Substitutions in an antibody Fv designed against VPS28-1

The target is vacuolar protein sorting-associated protein 28 homolog 1 (VPS28-1) from Arabidopsis thaliana: MEVKLWNDKREREMYENFAELYAIIKATEKLEKAYIRDLISPSEYETECQKLIVHFKTLSASLKDMVPNIERFAETYKMDCSAAVYRLVTSGVPATVEHRAAASASTSSSASVVAECVQNFITSMDSLKLNMVAVDQVYPLLSDLSASLNKLSILPPDFEGKIKMKEWLLRLSKMGASDELTEQQARQLHFDLESSYNSFMAALPNAGN

The starting Fv, numbered sequentially along each chain, is: VH: QVQLVQSGAEVKKPGASVKVSCKASGYKFTSYGINWVRQAPGQGLEWMGWISAYEGYTNYAQKVQGRVTMTADTSTSTAYMDLRSLRSDDTAVYYCARDRGWLPYYGMDVWGQGTTVTVSS VL: DIVMTQTPLSLSVTPGQPASISCKSSQSLLHSDGKTYLYWYLQKPGQPPQLLIYEVSNRFSGVPDRFSGSGSGTDFTLKISRVEAEDVGIYYCMQSIQLPLTFGQGTKVEIK

Structure prediction before any mutation:
Amino acid sequence: MEVKLWNDKREREMYENFAELYAIIKATEKLEKAYIRDLISPSEYETECQKLIVHFKTLSASLKDMVPNIERFAETYKMDCSAAVYRLVTSGVPATVEHRAAASASTSSSASVVAECVQNFITSMDSLKLNMVAVDQVYPLLSDLSASLNKLSILPPDFEGKIKMKEWLLRLSKMGASDELTEQQARQLHFDLESSYNSFMAALPNAGN
Amino acid sequence: QVQLVQSGAEVKKPGASVKVSCKASGYKFTSYGINWVRQAPGQGLEWMGWISAYEGYTNYAQKVQGRVTMTADTSTSTAYMDLRSLRSDDTAVYYCARDRGWLPYYGMDVWGQGTTVTVSS
Amino acid sequence: DIVMTQTPLSLSVTPGQPASISCKSSQSLLHSDGKTYLYWYLQKPGQPPQLLIYEVSNRFSGVPDRFSGSGSGTDFTLKISRVEAEDVGIYYCMQSIQLPLTFGQGTKVEIK
Repeated sequence: MEVKLWNDKREREMYENFAELYAIIKATEKLEKAYIRDLISPSEYETECQKLIVHFKTLSASLKDMVPNIERFAETYKMDCSAAVYRLVTSGVPATVEHRAAASASTSSSASVVAECVQNFITSMDSLKLNMVAVDQVYPLLSDLSASLNKLSILPPDFEGKIKMKEWLLRLSKMGASDELTEQQARQLHFDLESSYNSFMAALPNAGN
Repeated sequence: QVQLVQSGAEVKKPGASVKVSCKASGYKFTSYGINWVRQAPGQGLEWMGWISAYEGYTNYAQKVQGRVTMTADTSTSTAYMDLRSLRSDDTAVYYCARDRGWLPYYGMDVWGQGTTVTVSS
Repeated sequence: DIVMTQTPLSLSVTPGQPASISCKSSQSLLHSDGKTYLYWYLQKPGQPPQLLIYEVSNRFSGVPDRFSGSGSGTDFTLKISRVEAEDVGIYYCMQSIQLPLTFGQGTKVEIK
């Protein structure tokens, strides 16, 4: 028996998004606890945590008007998910990345700026994997990424990611908002993002030194 | 046009139960939370709980936890508050009130007319 | 629970004169999101409460501009610049920084 909980398509989407938000917070809490207890490898943890963070950002943006504060959502629903709320709302990056960012901050830069850069890289790459290839979907992502990279003082002015993202932003600015990247363009952008991300992570100080 | 219309006054004996209805009209019922607030004669306002009108999740004040059940019927746009094991100090006017948001934090902008519940032996 | 304390509990005002109501909370109502969760309601004789002010100082739709709210942290004030006959009733402050929601004990405003 199907229970009809909504009267139109927008109402259905909002209900589904609330249920998914609850599930993501719960899943993140379980993942954080598994990582602390050494029940999952750091690389497996990082991969799964990044997926949850991307989904969370999408859902929280779509629910911003109705749920402007995720901490209050978790409190209202008695979720007892403090590790998840910290990870998703306060940190914005996996614990493994946060530890590397803290090492970088002790040398020259704020941990929060490094976390912002990582979040923007991951969001951009995963959005392309989900086939979000329209200019008005891609341009804001790359603009945010470029801005965050420019805030981080340990990166040289000629850092590959800064150059590549500015080149892509220029290319996109000449296209119509509803135009889509071709498959070849999307593959190249994805490669450039991955290459730039790897270079970014390599530019961070190694742990402990 | 946005309004909440509550069921009529009730007179009950100690130990009985009461179920107050709150019918919403003029807005999308499932987009806003419903709070229940009571007011004993000559007294101030006391929050009893909140329900998500959409999925029916609830948060109750500790004082009434275990005796209250709040429900919502989206097909009729009606919220209900069932208070059991009534005592004389449950005599009050019971209000339903719509929150400005989904969660119970943004102010109660629409109130029902109130339902007087009298508990006497 | 957060205790909300209103003063005075009763206020007699000559028409056209100002009125001021104080509300103090037992802890800060400022949330980490930068908002302060303090609300004012008016309950006119024989009516349910109605929202006057949300988030300290914002007048709700249809509320006359003679009503103003101010304050921060734990100390809040509702002011009526010129009291009119229709302003008679009981004024309540409310906090929503945490559950349970709690109200002040009320301030009865009467015309002298």

Every structure and binding outcome here comes from a model's prediction of the interface, and none is measured.

Round 1 makes heavy-chain E55Y/Y57N in CDR-H2 of the starting design, which the model cannot place reliably on the target, so neither old residue has known contacts. The variant is just as unlikely to bind, by the model. Its position remains unsettled, and the starting design is kept.

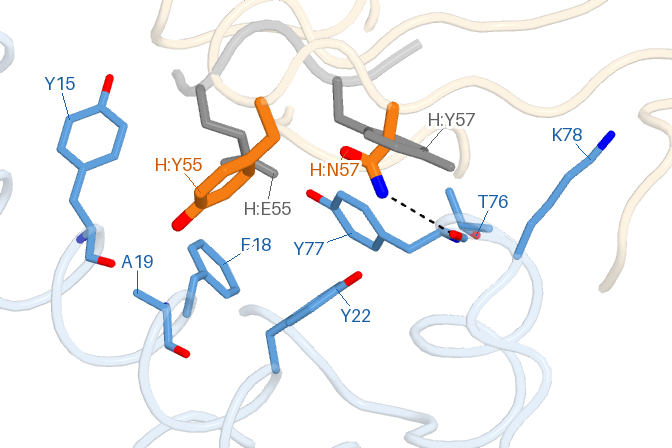
Heavy-chain E55Y/Y57N near target Y15, F18 and Y77, with old side chains in gray, new ones in orange and target residues in blue. These views use one predicted model apiece and draw its polar contacts as dashes; the discussion ignores those that don't recur across predictions.

Round 2 combines heavy-chain K28T/S31T/N59D, in CDR-H1 and CDR-H2, with light-chain S32R/Q98K, in CDR-L1 and CDR-L3. None of the old residues has an established partner. The model finds the result slightly more likely to bind, and it becomes the best design so far. There are still no dependable contacts to explain the gain.

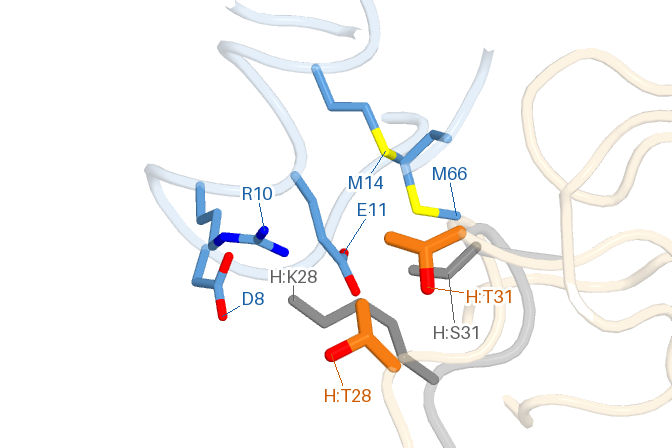
Heavy-chain K28T/S31T beside target R10, E11, M14 and M66.

Round 3 tries heavy-chain T31L with light-chain R32S, at two CDR1 positions whose contacts are unknown. By the model, this design is less likely to bind, so it is dropped. It adds a hydrophobic side chain and removes a charge, but its placement is too uncertain to suggest which matters.

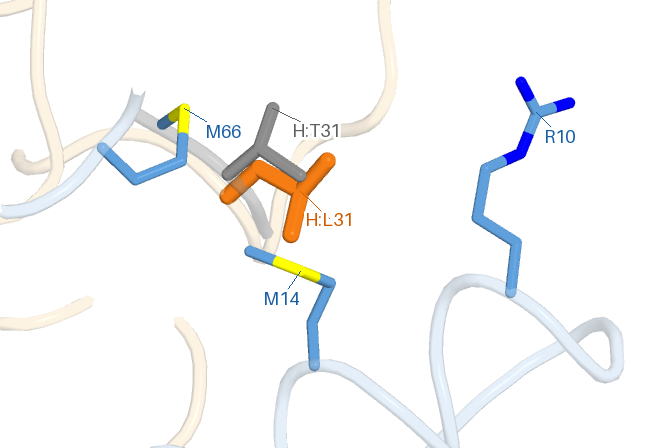
Heavy-chain T31L with target R10, M14 and M66.

Round 4 makes heavy-chain P104F/Y106W in CDR-H3 and light-chain D33S in CDR-L1, again replacing residues without assigned contacts. Binding becomes less likely in the model, and the substitutions are discarded. The bulkier aromatic loop finds no settled position, leaving the cause open.

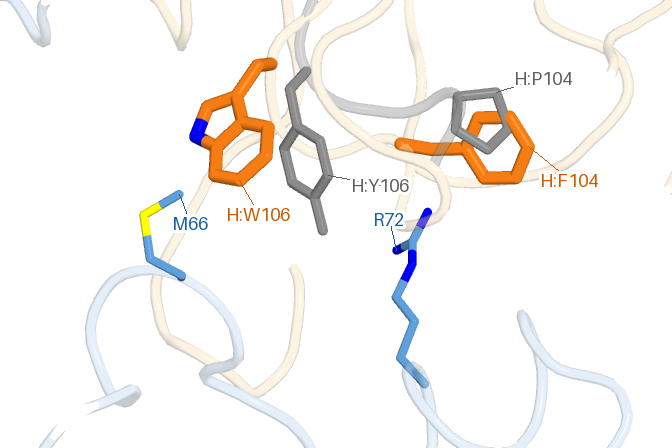
Heavy-chain P104F/Y106W near target M66 and R72, with the old binder laid onto the new pose.

Round 5 changes two charged residues with no known partners, through light-chain K35Y/E55K in CDR-L1 and CDR-L2. The model rates the variant less likely to bind. No reliable interface emerges to account for this, and the round 2 design stays.

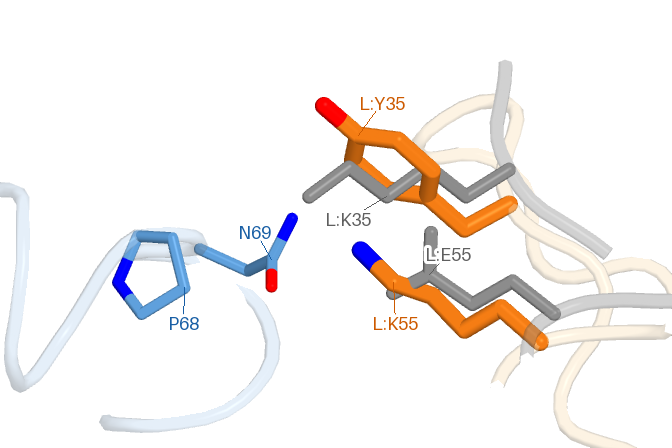
Light-chain K35Y/E55K near target P68 and N69.

Round 6 joins heavy-chain G33A in CDR-H1 to light-chain R32S/L101F in CDR-L1 and CDR-L3. What the old residues touch is unresolved. This combination is predicted to be less likely to bind and is set aside, again without a placement firm enough to interpret.

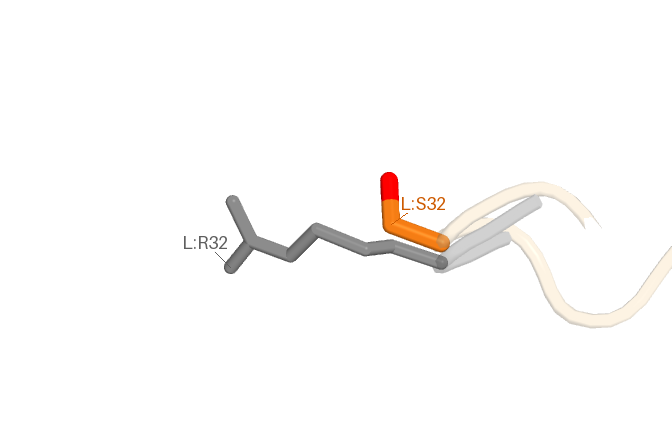
Light-chain R32S, with the old binder laid onto the new pose and no target residue near enough to draw.

Round 7 makes heavy-chain T31L/W102F, in CDR-H1 and CDR-H3, together with light-chain R32S. The old residues have no defined contacts. The design is more likely to bind, by the model, and all three substitutions enter the best design so far.

The Fv now takes a definite position. Heavy-chain L31 rests against target M14 and M66, heavy-chain F102 meets target F18 and M66, and light-chain S32 hydrogen-bonds to target E71. Only heavy-chain W102F separates this design from that of round 3, so it makes the difference in this background. Phenylalanine probably fits a hydrophobic patch where the larger tryptophan does not.

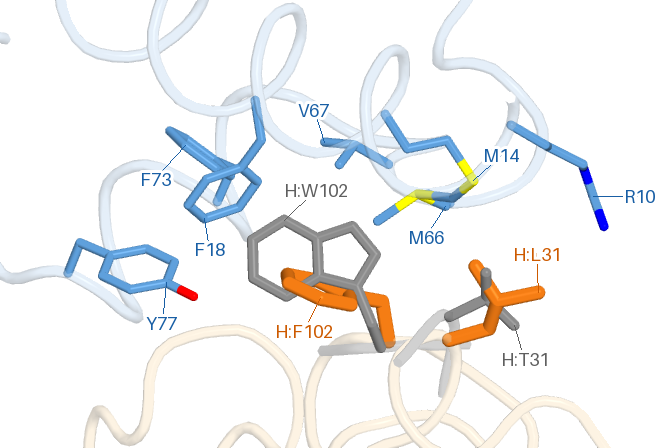
Heavy-chain T31L/W102F among target M14, F18, M66, F73 and Y77.

Round 8 makes light-chain H31E/Y37W in CDR-L1. Light-chain H31 lies against target R72 and hydrogen-bonds to it and to target E75, while light-chain Y37 only grazes that arginine. The model judges the variant far less likely to bind, and it is rejected. The defined placement is lost. Glutamate may be repelled by target E75, or tryptophan may crowd target R72, but the two effects are not separated.

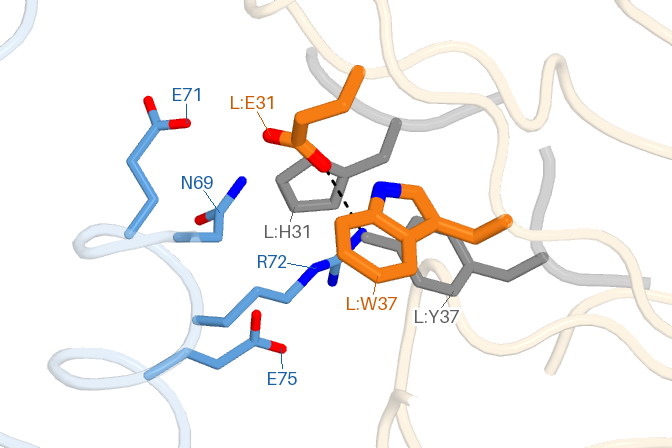
Light-chain H31E/Y37W beside target N69, E71, R72 and E75.

Round 9 tries heavy-chain L31T/E55N. The leucine contacts target M14 and M66, and the glutamate lies against target F18 and Y77, with a hydrogen bond to the tyrosine. The pair leaves the design less likely to bind, by the model, and is not kept. The new contacts cannot be read with confidence. Both replacements are shorter, so they may cover too little of this largely hydrophobic surface.

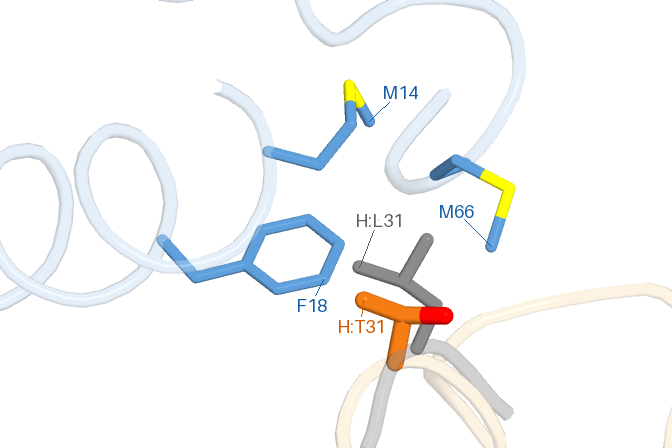
Heavy-chain L31T near target M14, F18 and M66, with the old binder laid onto the new pose.

Round 10 makes heavy-chain L31R/Y54L. The leucine sits on target M14 and M66. The tyrosine, in CDR-H2, touches target M14, Y15 and F18 and hydrogen-bonds to the backbone of the first two. By the model, this design is far more likely to bind, and it becomes the best design so far.

Heavy-chain R31 keeps both methionine contacts, plausibly through the nonpolar stem of its side chain. Heavy-chain L54 retains the tyrosine's neighbors, adds target W6 and uses its own backbone to hydrogen-bond to target K4. The smaller leucine may let CDR-H2 settle closer to the target's N-terminal loop, although this round cannot divide the credit between the substitutions.

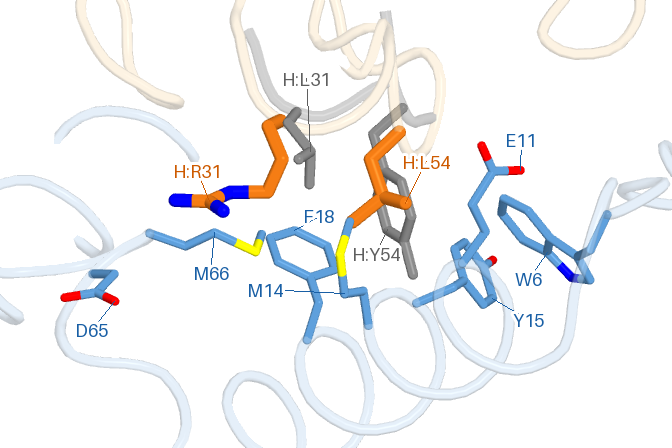
Heavy-chain L31R/Y54L with target W6, M14, Y15, F18 and M66.

Round 11 makes heavy-chain E55Y alone. The glutamate now lies against target Y15, F18 and Y77 and hydrogen-bonds to the last. The model finds the variant less likely to bind, so glutamate stays. Tyrosine touches target Y15 and F18 and hydrogen-bonds to the backbone of target Y15 and A19, while heavy-chain P104 gains contact with target T76. The new residue does not engage target Y77, and its rigid ring may fit among these aromatics less well than a flexible chain.

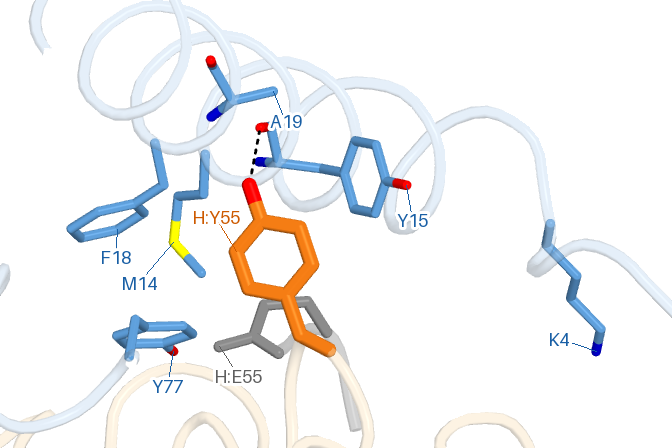
Heavy-chain E55Y among target Y15, F18, A19 and Y77.

Round 12 shifts the CDR-H1 arginine by one position with heavy-chain T30R/R31T. The old threonine just brushes target E11 and M14, and the old arginine rests on target M14 and M66. The design is about as likely to bind as before, by the model, and is not adopted. Heavy-chain R30 forms a salt bridge with target E11 and lies against it and target M14, whereas heavy-chain T31 keeps only the contact with target M14. The gain at one position may offset the loss at the other.

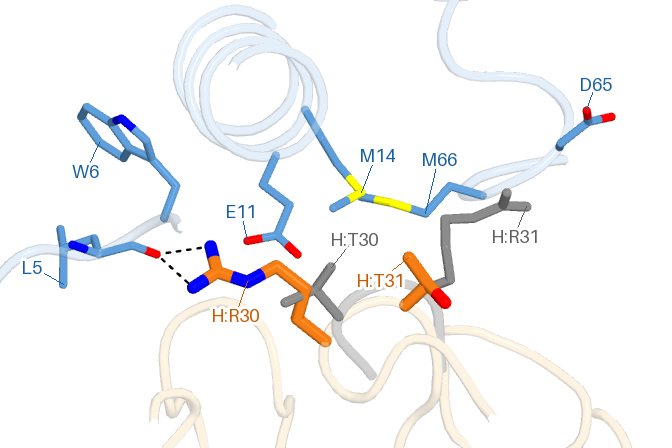
Heavy-chain T30R/R31T near target E11, M14, D65 and M66.

Round 13 tries heavy-chain L54Y/E55Q. The leucine contacts target W6, M14, Y15 and F18, with a backbone hydrogen bond to target K4, and the glutamate contacts target Y15, F18 and Y77. Binding is less likely according to the model, and the round 10 design stands.

Heavy-chain Y54 touches target Y15 and F18 and hydrogen-bonds to the former's backbone, but loses target K4, W6 and M14. Heavy-chain Q55 holds only target Y77, hydrogen bond included. The reduced coverage by CDR-H2 is a likely cause, and either substitution could contribute.

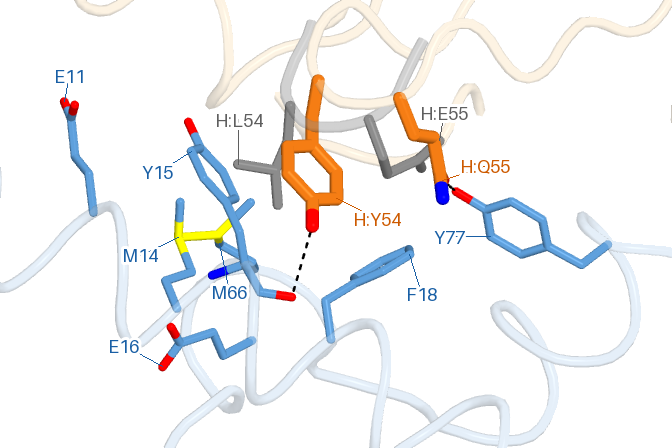
Heavy-chain L54Y/E55Q beside target M14, Y15, F18 and Y77.

Round 14 pairs heavy-chain L54Y with light-chain S32R. The leucine again starts with contacts to target K4, W6, M14, Y15 and F18, and the serine hydrogen-bonds to target E71. The model makes this variant less likely to bind, and it is dropped.

Light-chain R32 forms a salt bridge with target E71, but heavy-chain Y54 touches only target Y15, and heavy-chain E55 loses target F18. Taken with rounds 10 and 13, this suggests that tyrosine fits heavy-chain position 54 less well than leucine, though that exchange is never tested alone.

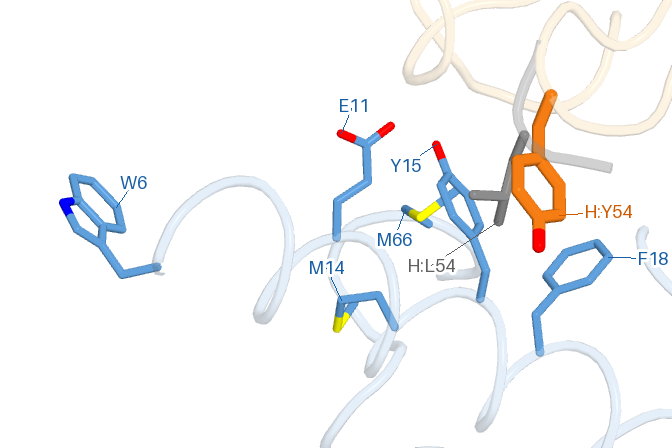
Heavy-chain L54Y with target W6, M14, Y15 and F18.

Round 15 combines heavy-chain G101N in CDR-H3 with light-chain S32R. The glycine has no consistent target contact, and the serine hydrogen-bonds to target E71. The result is slightly more likely to bind, by the model, and is carried forward as the best design so far. Heavy-chain N101 and R31 both gain hydrogen bonds to the backbone of target D65, and light-chain R32 forms a salt bridge with target E71. Any of these polar additions could supply the small gain.

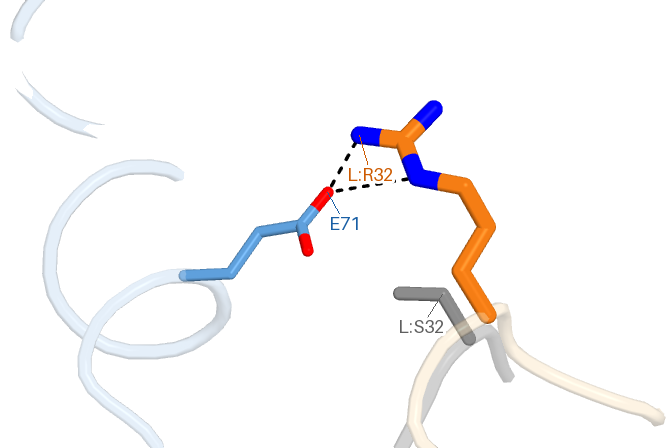
Light-chain S32R beside target E71.

Round 16 makes heavy-chain G56K/N101G with light-chain R32S. The CDR-H2 glycine has no lasting contact, the asparagine hydrogen-bonds to the backbone of target D65, and the arginine pairs with target E71. The model sees binding as about equally likely, so the round 15 design remains.

Neither new heavy-chain residue holds a target contact, and light-chain S32 returns to a hydrogen bond with target E71. Elsewhere, heavy-chain L54 picks up target E11 and heavy-chain L103 picks up target Y77. That packing may compensate, or the lost polar contacts may simply be worth little.

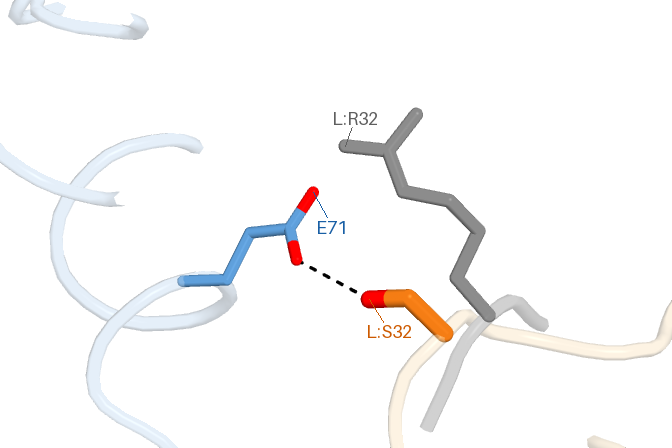
Light-chain R32S beside target E71.

Round 17 makes heavy-chain T30K/N101K with light-chain R32S. The threonine lightly touches target E11, M14 and M66, while the asparagine and arginine engage target D65 and E71, respectively. By the model, the variant is far less likely to bind, and it is discarded. It has no reliable placement, so contacts cannot explain the drop. Light-chain R32S is tolerated in round 16, which points toward one or both lysines, perhaps because their charge sits poorly beside the hydrophobic patch.

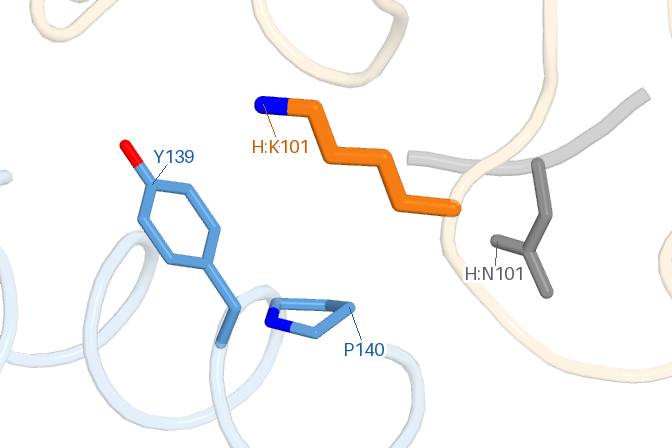
Heavy-chain N101K near target Y139 and P140, with the old binder laid onto the new pose.

Round 18 makes heavy-chain E55M, replacing a glutamate that touches target Y15 and Y77 and hydrogen-bonds to the latter. The modelled likelihood of binding is essentially unchanged, and glutamate is retained. Methionine lies against target Y15 and F18. Meanwhile, heavy-chain T30 gains a hydrogen bond to target E11, heavy-chain Y57 gains one to the backbone of target T76, and light-chain H31 settles against target E75. The charge and the hydrogen bond to target Y77 thus seem replaceable when a flexible side chain of similar length fills the space.

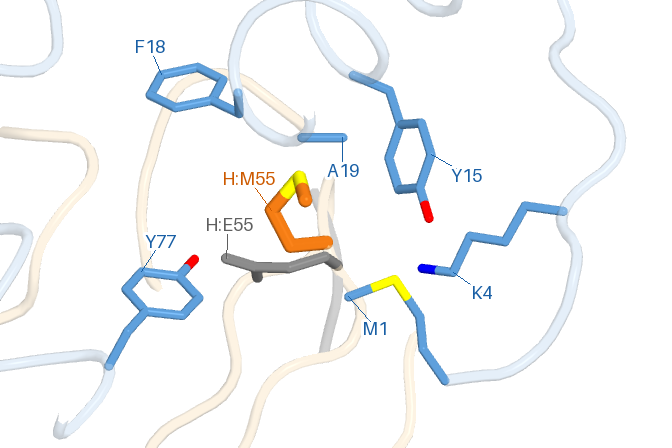
Heavy-chain E55M among target Y15, F18, A19 and Y77.

The best design overall comes from round 15 and carries heavy-chain K28T/S31R/Y54L/N59D/G101N/W102F and light-chain S32R/Q98K. By the model, it is far more likely to bind than the starting design, with moderate confidence in the predicted interface. Its sequence is: VH: QVQLVQSGAEVKKPGASVKVSCKASGYTFTRYGINWVRQAPGQGLEWMGWISALEGYTDYAQKVQGRVTMTADTSTSTAYMDLRSLRSDDTAVYYCARDRNFLPYYGMDVWGQGTTVTVSS VL: DIVMTQTPLSLSVTPGQPASISCKSSQSLLHRDGKTYLYWYLQKPGQPPQLLIYEVSNRFSGVPDRFSGSGSGTDFTLKISRVEAEDVGIYYCMQSIKLPLTFGQGTKVEIK

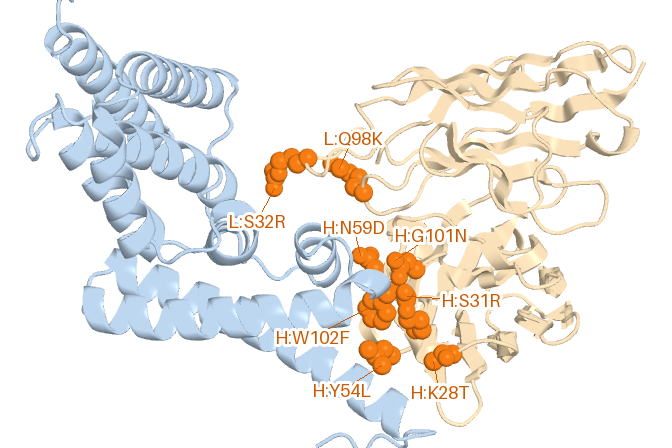
The whole final complex, with the target in pale blue, the binder in pale orange and side chains that differ from the start as orange spheres.

The predictions favor a binder that covers the hydrophobic surface of target W6, M14, Y15, F18, M66 and Y77 without oversized side chains. Phenylalanine at heavy-chain 102 has the clearest support, followed by leucine at heavy-chain 54. Heavy-chain 55 suits a long, flexible residue, either glutamate or methionine, and arginine serves about equally at heavy-chain 31 or 30. Heavy-chain W50, Y57, L103 and Y105 extend the packing over target R72, F73, T76 and Y77, though their individual worth is untested.

Around that surface, the favored design makes polar contacts. Light-chain H31 hydrogen-bonds to target R72 and E75, and the backbones of light-chain S96 and I97 also hold target R72. Heavy-chain D59 pairs with target K78, light-chain D33 reaches target N69, and heavy-chain framework T74 meets target L5 and N7. Heavy-chain N101 and light-chain R32 together add only a slight predicted benefit.

The predictions argue against tryptophan at heavy-chain 102, tyrosine at heavy-chain 55 and probably tyrosine at heavy-chain 54. On the evidence of combined substitutions only, they also favor avoiding heavy-chain L31T/E55N, heavy-chain T30K/N101K and light-chain H31E/Y37W.